Scientist: The target is a VbhA antitoxin domain-containing protein from Planctomycetia, possibly just one domain of it.

Its sequence: MAPVAVSQHRQVLDRFLNPVRDILTPEVAQAIADLRADPITQQRIEDLADRHHEGQLSPDELAEYEALVNGANVMAVLQAKARSVLTRSKTP

The starting binder, a nanobody: QVQLVESGGGLVQPGGRLRLSCAASGFKPAGFVMQWYRQSPGTERELVAAIVPDVDFTDYGDSVKGRFTISRDNAKTTVYLEMNSLKPEDTATYYCSAISLFREYWGRGTQVTVSS

Structure prediction before any mutation:
């Protein structure tokens, strides 16, 4: 169980988000694929990332950075699935 | 300065194989989906494969599933596309992209030609 569980851990997001692929219309899939964070959030994660690379984050800032990165990874998977829908939906 | 640089394209016979690379510089791909698209003249771009390197999520277009494999290096700055059992239909310009909630980058493309 343990080796399989470790492997499955890396794919858990995909399994949770798979059903979303089945309910997306092309229009909603495009909107999801085009989502971008607001400019304040963009600037914040860039600042945290730069200072993270230099080892300059406080413990609170590190927790914030990790939460932002985790959220960005969830959205990246969702956006990848939305783009997959757009490829299939181009067939009449 | 942000760049995506594709390499590894070329001319190959049907049944052959190639490995494409996409090297990211000037940004960390945390929170990005890295993707390969391809386009032949007169067609729309087709999604070939996607990876979210931070979480090792992968996905493939139906036409390449089982023949192509997307992967990344340990540093998560380079993405690879292993292309096996190549067919003339795989002939296209292959583009790498990196897209997140924050940024969108595209490479210039690398040509793959499958012909005898």

Where is the site?

Colleague: On a mostly helical surface, together with the target loop L35 to A37. Numbering is sequential along each chain, with no antibody scheme. All the structures, gains, losses and ties here are computational estimates, not measurements.

Scientist: The first trial is K28T/P29R, in the binder's CDR1 loop, where neither original residue steadily touches the target. Is the effect on affinity positive, negative, or null?

Colleague: About null, as predicted. Binder A30 gains contact with target V69, but neither replacement finds a lasting partner, which may explain the tie. The starting design remains our baseline, the best so far.

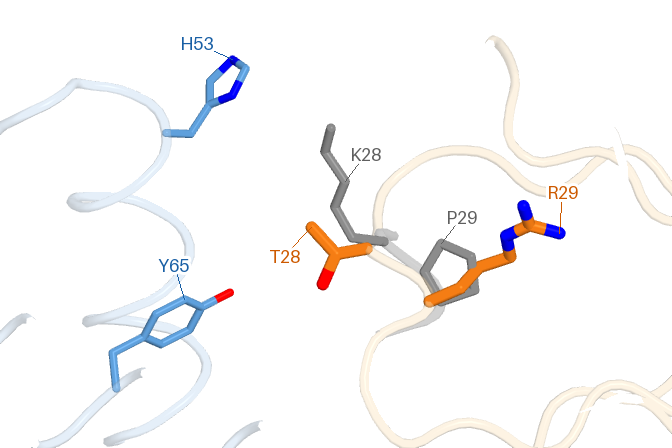
K28T/P29R with target H53 and Y65, showing old side chains in gray, new ones in orange and target residues in blue. Each close-up shows one of several predicted models, with close polar atoms joined by dashes; only those that persist from model to model count as bonds in the text.

Scientist: V33 in CDR1 rests on target A80, and F57 in CDR2 on V77, A80 and K81. With V33N/F57V, does the binder hold on any differently?

Colleague: Not really; predicted binding is similar, so the baseline stays. N33 only grazes the target, while V57 meets its D14 and V77. A ring at 57 seems dispensable in this pairing.

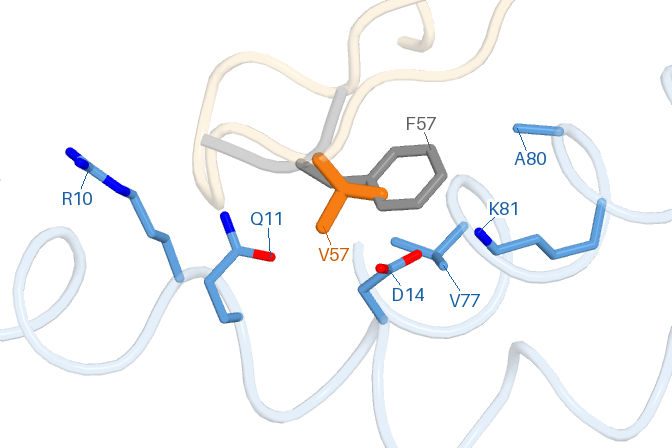
F57V with target D14, V77, A80 and K81.

Scientist: Binder A30 brushes target V69 and N73. L101 in CDR3 lies against target L35 and M75, with a backbone hydrogen bond to A37. Does A30K/L101I leave affinity intact?

Colleague: No, predicted affinity actually increases, and this becomes the baseline. K30 packs against target V69, while I101 keeps the backbone bond and touches R36, A37 and M75. Lysine's longer reach or isoleucine's branched shape may improve the fit, but their effects can't be separated.

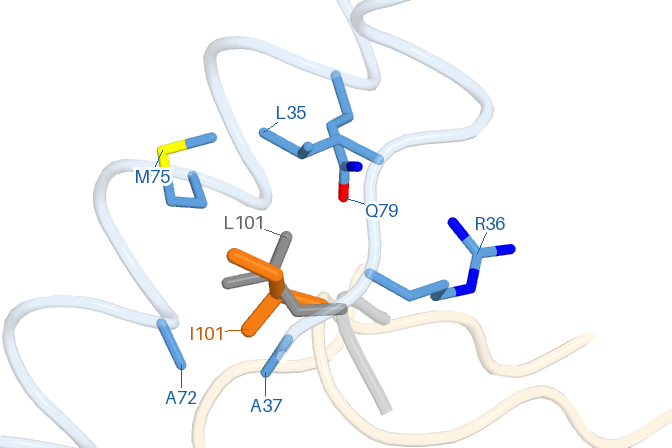
L101I with target L35, R36, A37 and M75.

Scientist: Binder V33 now skims target A76, A80 and R83, and V55 in CDR2 leans on N73. True or false: V33M/V55Q would boost affinity.

Colleague: False; predicted affinity falls sharply. No reliable bound arrangement emerges, so contacts can't explain why, though methionine might crowd the target helix.

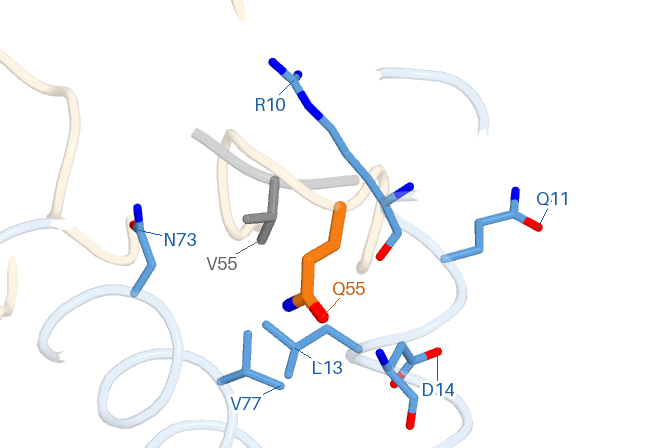
V55Q laid onto the earlier design's pose, with target R10, L13, N73 and V77.

Scientist: In CDR3, F102 nestles among target A37, I45 and A72, and E104 forms a salt bridge with R36. True or false: F102L/E104Q binds less tightly than the baseline.

Colleague: True, far less tightly in the prediction, and the binder can't be placed with confidence. Shrinking a hydrophobic anchor and neutralizing a paired charge could both contribute.

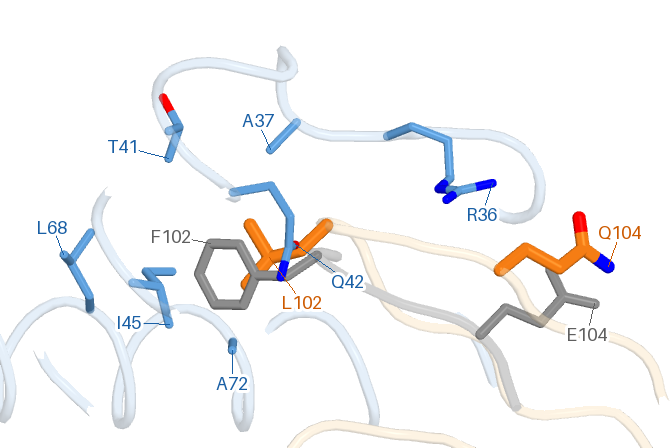
F102L/E104Q with target R36, A37, I45 and A72.

Scientist: Binder V33 still skims the helix, and F57 covers target D14, V77, A80 and K81. What's your verdict on V33A/F57Y: a help, a hindrance, or neither?

Colleague: A help to predicted binding, so both replacements join the baseline. A33 and Y57 keep the same neighbors. Elsewhere, binder Q35 gains a hydrogen bond to target R83, and framework L47 settles against target S84 and T87. Perhaps alanine lets the helix sit closer, or tyrosine's hydroxyl suits its charged surroundings.

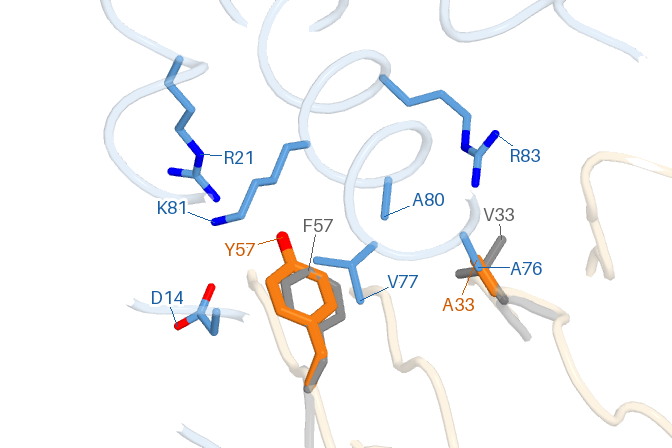
V33A/F57Y with target D14, A76, V77, A80, K81 and R83.

Scientist: Binder P29 has no steady partner, while I99 in CDR3 lies along target R83. Is the effect of P29R/I99K positive, negative, or null?

Colleague: Strongly negative for predicted affinity. R29 reaches target I45, A49 and Y65, but K99 puts a positive charge beside R83, and the recent gains at binder Q35 and L47 disappear. Since P29R is tolerated in the first trial, repulsion is the likelier cause.

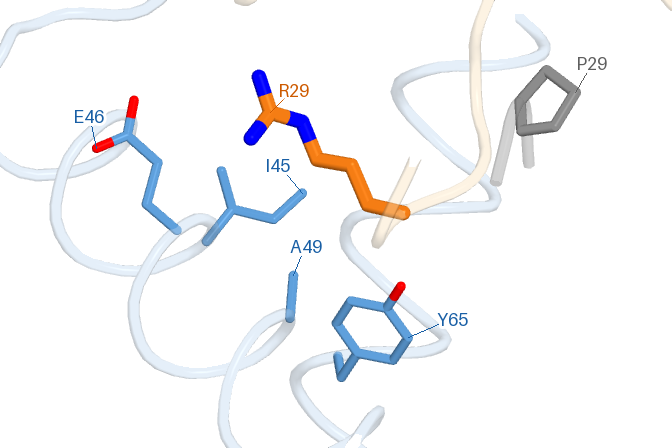
P29R with target I45, A49 and Y65, the old binder laid onto the new pose.

Scientist: Binder A33 lightly touches target A76, A80 and R83, and I99 rests on that same arginine. Does swapping in A33Y/I99E change the hold?

Colleague: Yes, the modelled hold weakens. Y33 packs along the helix and hydrogen-bonds to target R83, and E99 forms salt bridges with R36 and R83. However, binder Q35, L47 and V55 each lose a contact. The attractive new interactions may come at the expense of a better overall fit.

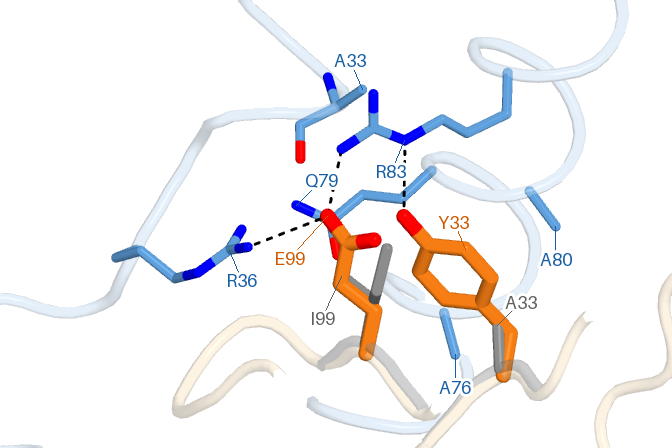
A33Y/I99E with target R36, A76, Q79, A80 and R83.

Scientist: Binder I101 now touches target L35, R36, A72 and M75, and E104 pairs with R36. Does I101F/E104D leave affinity intact?

Colleague: No, computed affinity drops. F101 keeps the backbone bond to target A37 and D104 keeps the salt bridge, but F101 misses A72, and binder L47 leaves target S84 and T87. A bulkier ring or shorter acid might tilt the binder.

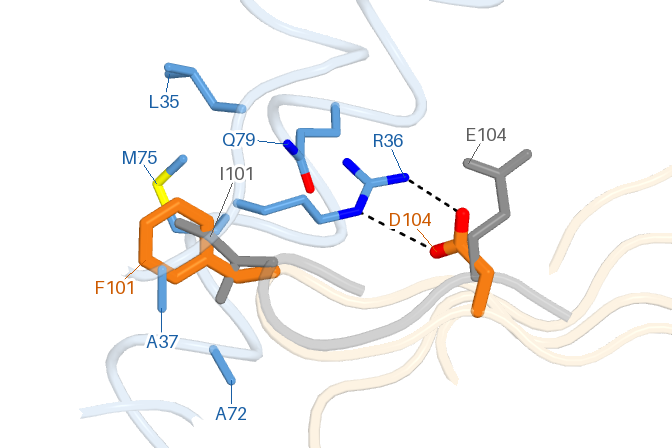
I101F/E104D with target L35, R36, A37, A72 and M75.

Scientist: Binder V55 contacts target N73, and I101 sits between the target's loop and M75. True or false: V55L/I101F would raise affinity.

Colleague: False; it's predicted to go down. L55 adds target L13, and F101 again trades A72 for packing against A37, while binder Q35 and L47 lose their contacts. The recurring phenylalanine looks suspect, though it isn't tested alone.

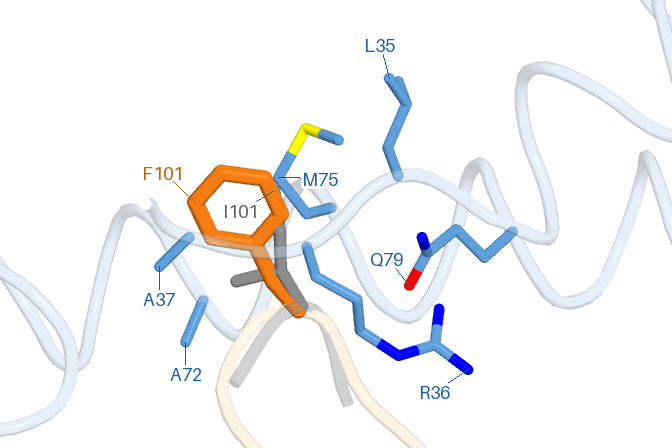
I101F with target L35, R36, A37, A72 and M75.

Scientist: Beside I101 and its loop contacts, binder S100 just grazes target R36 and Q79. True or false: S100V/I101F binds less tightly than the baseline.

Colleague: True, by a wide predicted margin. There's no dependable pose to read contacts from, but this stretch of CDR3 may have little room for extra bulk.

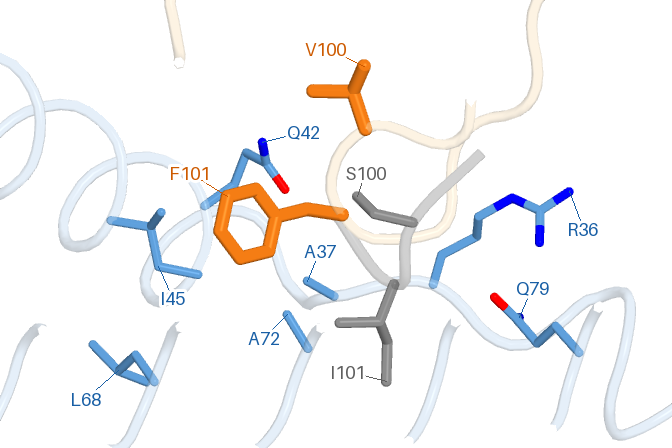
S100V/I101F with target R36, A37, A72 and Q79.

Scientist: Binder Y57 covers target D14, V77, A80 and K81, while F102 fits among A37, Q42, I45 and A72. Is Y57F/F102G a help, a hindrance, or neither?

Colleague: A major hindrance to predicted binding. F57 keeps tyrosine's partners, whereas G102 merely brushes target R36. Glycine has no side chain to cover that largely hydrophobic patch, which probably accounts for much of the loss.

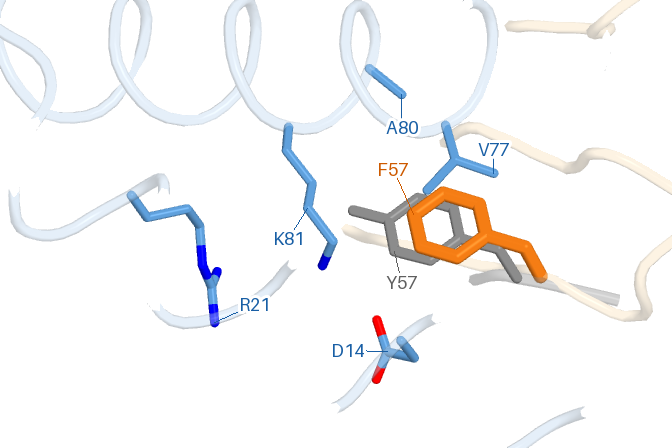
Y57F with target D14, V77, A80 and K81.

Scientist: Next is Y57R/R103Y. Y57 has those same partners, and R103 in CDR3 hydrogen-bonds to target Q42 and pairs with E46. Positive, negative, or null?

Colleague: Very negative for computed affinity, with no trustworthy placement of the binder. Tyrosine can't form the salt bridge to target E46, and arginine at 57 might be repelled by target K81, but these are inferences from chemistry alone.

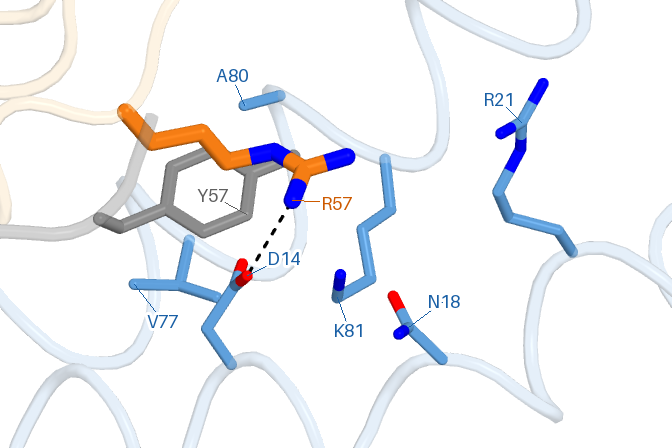
Y57R with target D14, R21, V77 and K81.

Scientist: In CDR1, G31's backbone hydrogen-bonds to target N73, and A33 sits lightly by A76, A80 and R83. Does G31S/A33V hold on any differently?

Colleague: Yes, it's expected to hold far more weakly. S31 touches target A72 and bonds to N73, and V33 presses on A76 and A80. Yet binder Q35 and D54 lose their hydrogen bonds to target R83 and N73, respectively. The added bulk may prop the helix away from them.

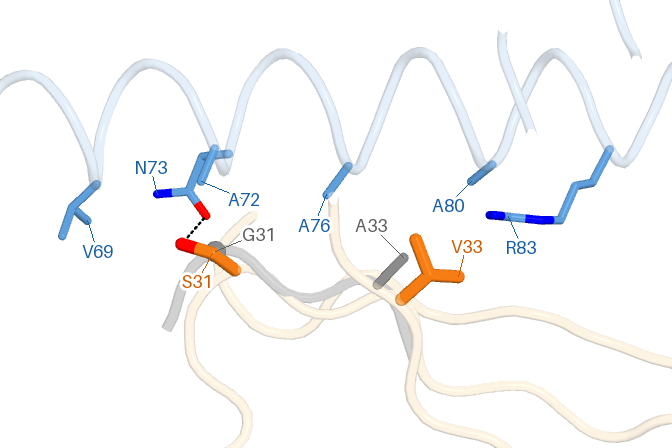
G31S/A33V with target A72, N73, A76 and A80.

Scientist: Binder Q35 hydrogen-bonds to target R83, and Y57 spans D14, V77, A80 and K81. Does affinity survive Q35F/Y57K intact?

Colleague: No, predicted affinity drops steeply. F35 lies against target A80 and R83, but its ring can't replace glutamine's hydrogen bond. K57 gains a salt bridge to target D14, yet gives up the V77 and A80 packing and sits near positive K81. Those costs plausibly outweigh the new charge pair.

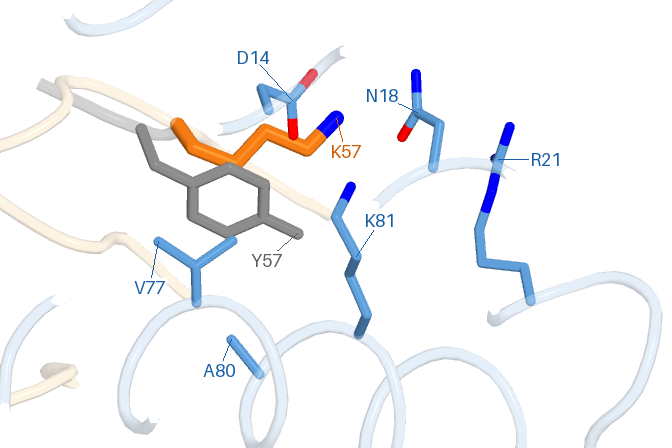
Y57K with target D14, V77, A80 and K81.

Scientist: Take Y57 on that patch again, and binder I99 against target R83. True or false: Y57H/I99V would boost affinity.

Colleague: False; the prediction is a large decrease. H57 has no lasting contact, and V99 scarcely reaches target R36 and R83. Both smaller side chains seem to sacrifice useful packing, though size alone can't explain it, given the earlier tie with valine at 57.

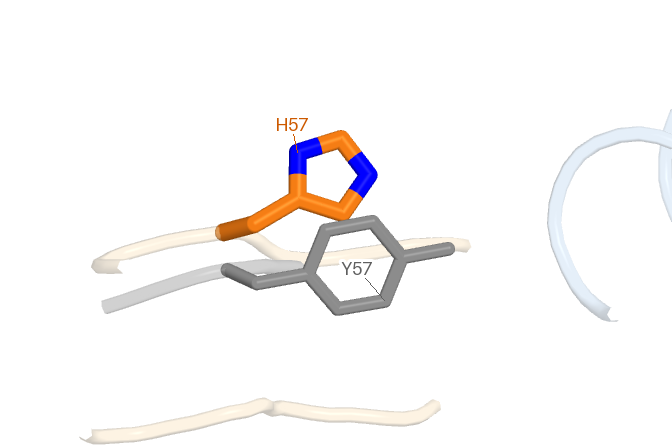
Y57H, with the old binder laid onto the new pose.

Scientist: Binder R103 engages target Q42 and E46, and E104 engages R36. True or false: R103M/E104L binds less tightly than the baseline.

Colleague: True, much less tightly as modelled. M103 still touches target E46, but L104 finds no regular partner. Both salt bridges are gone, suggesting that these charged target residues need opposite charges more than hydrophobic neighbors.

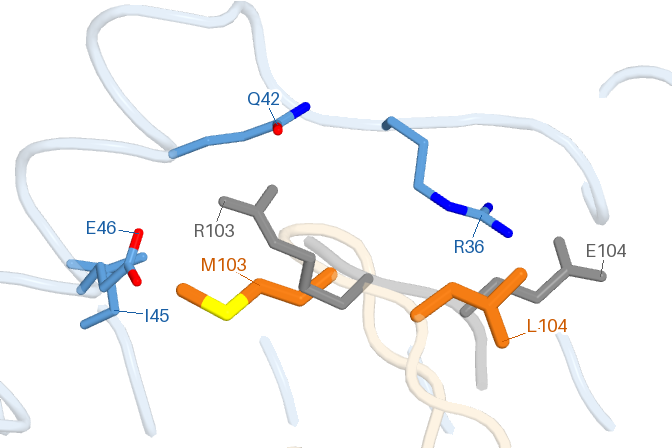
R103M/E104L with target R36, Q42 and E46.

Scientist: Binder S100 skims target R36 and Q79, and F102 occupies the patch around I45 and A72. Your verdict on S100L/F102L: help, hindrance, or neither?

Colleague: A severe hindrance, by the prediction. L100 makes no steady contact, L102 moves onto the target's L35 to A37 loop, and binder I101 loses its backbone bond to A37. CDR3 appears to slip out of alignment.

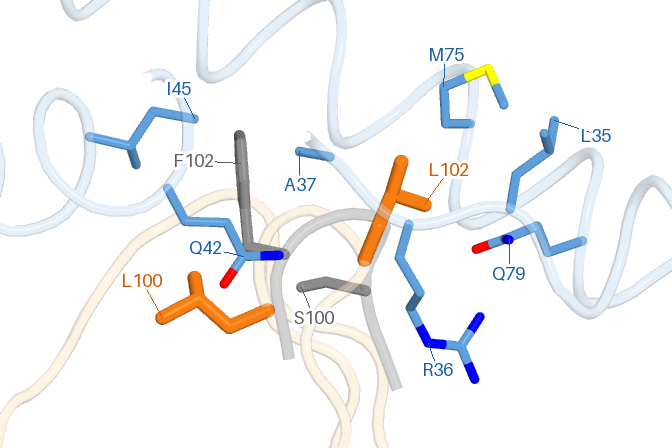
S100L/F102L with target L35, R36, A37 and I45.

Scientist: Binder K28 brushes target H53, and V55 rests on N73. Is the effect of K28G/V55L positive, negative, or null?

Colleague: Strongly negative for predicted affinity. G28 grazes target H52, and L55 meets L13, N73 and V74. The whole pose shifts, bringing binder F32 onto target I45, V69 and A72 while binder Q35 and L47 lose their contacts. Glycine may loosen CDR1, or leucine may push CDR2 aside.

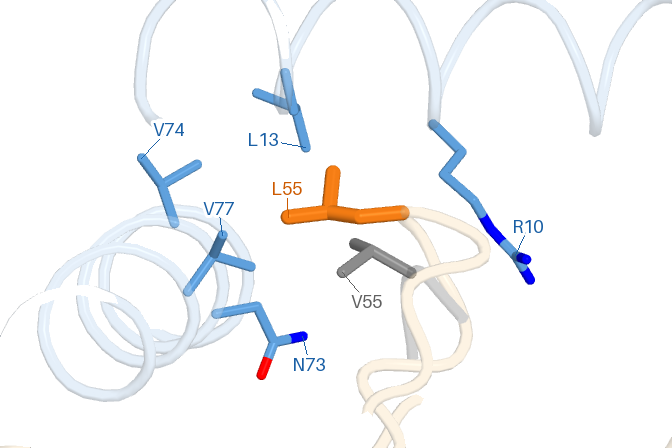
V55L with target L13, N73 and V74.

Scientist: Which design comes out best overall?

Colleague: The one carrying A30K/V33A/F57Y/L101I. It's predicted to bind far better than the start, with moderate confidence in the modelled interface.

Its sequence: QVQLVESGGGLVQPGGRLRLSCAASGFKPKGFAMQWYRQSPGTERELVAAIVPDVDYTDYGDSVKGRFTISRDNAKTTVYLEMNSLKPEDTATYYCSAISIFREYWGRGTQVTVSS

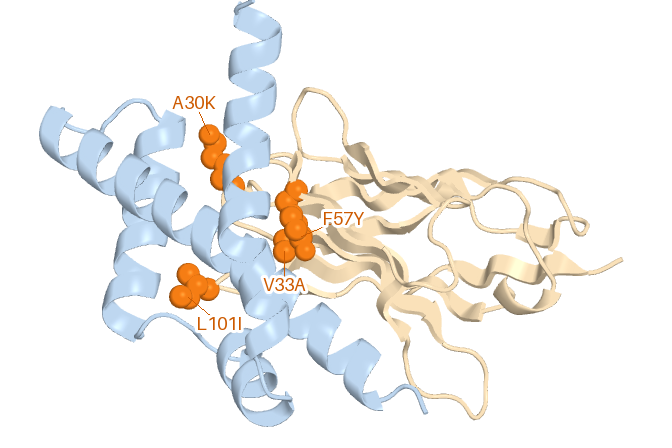
The whole final complex, with the target pale blue, the binder pale orange and side chains that differ from the start as orange spheres.

Scientist: So what does this target want from a binder?

Colleague: The predictions favor a CDR3 combining hydrophobic fit with matched charges. I99 lies along target R83, I101 bonds to the backbone of target A37, and the F102 ring covers target I45 and A72. Positive R103 and negative E104 then pair with target E46 and R36.

Along the target helix from N73 to T87, they favor small binder residues at 31 and 33, hydrogen-bonding Q35 and D54, compact V55, tyrosine at 57, and packing from framework L47.

Because replacements come in pairs, individual preferences remain inferences. Still, the predictions argue against positive charge at binder 57 or 99, extra bulk at 31, 33, 55, 100 or 101, a smaller residue at 102, and uncharged residues at 103 and 104. They also discourage gaining a local contact at the cost of established ones elsewhere.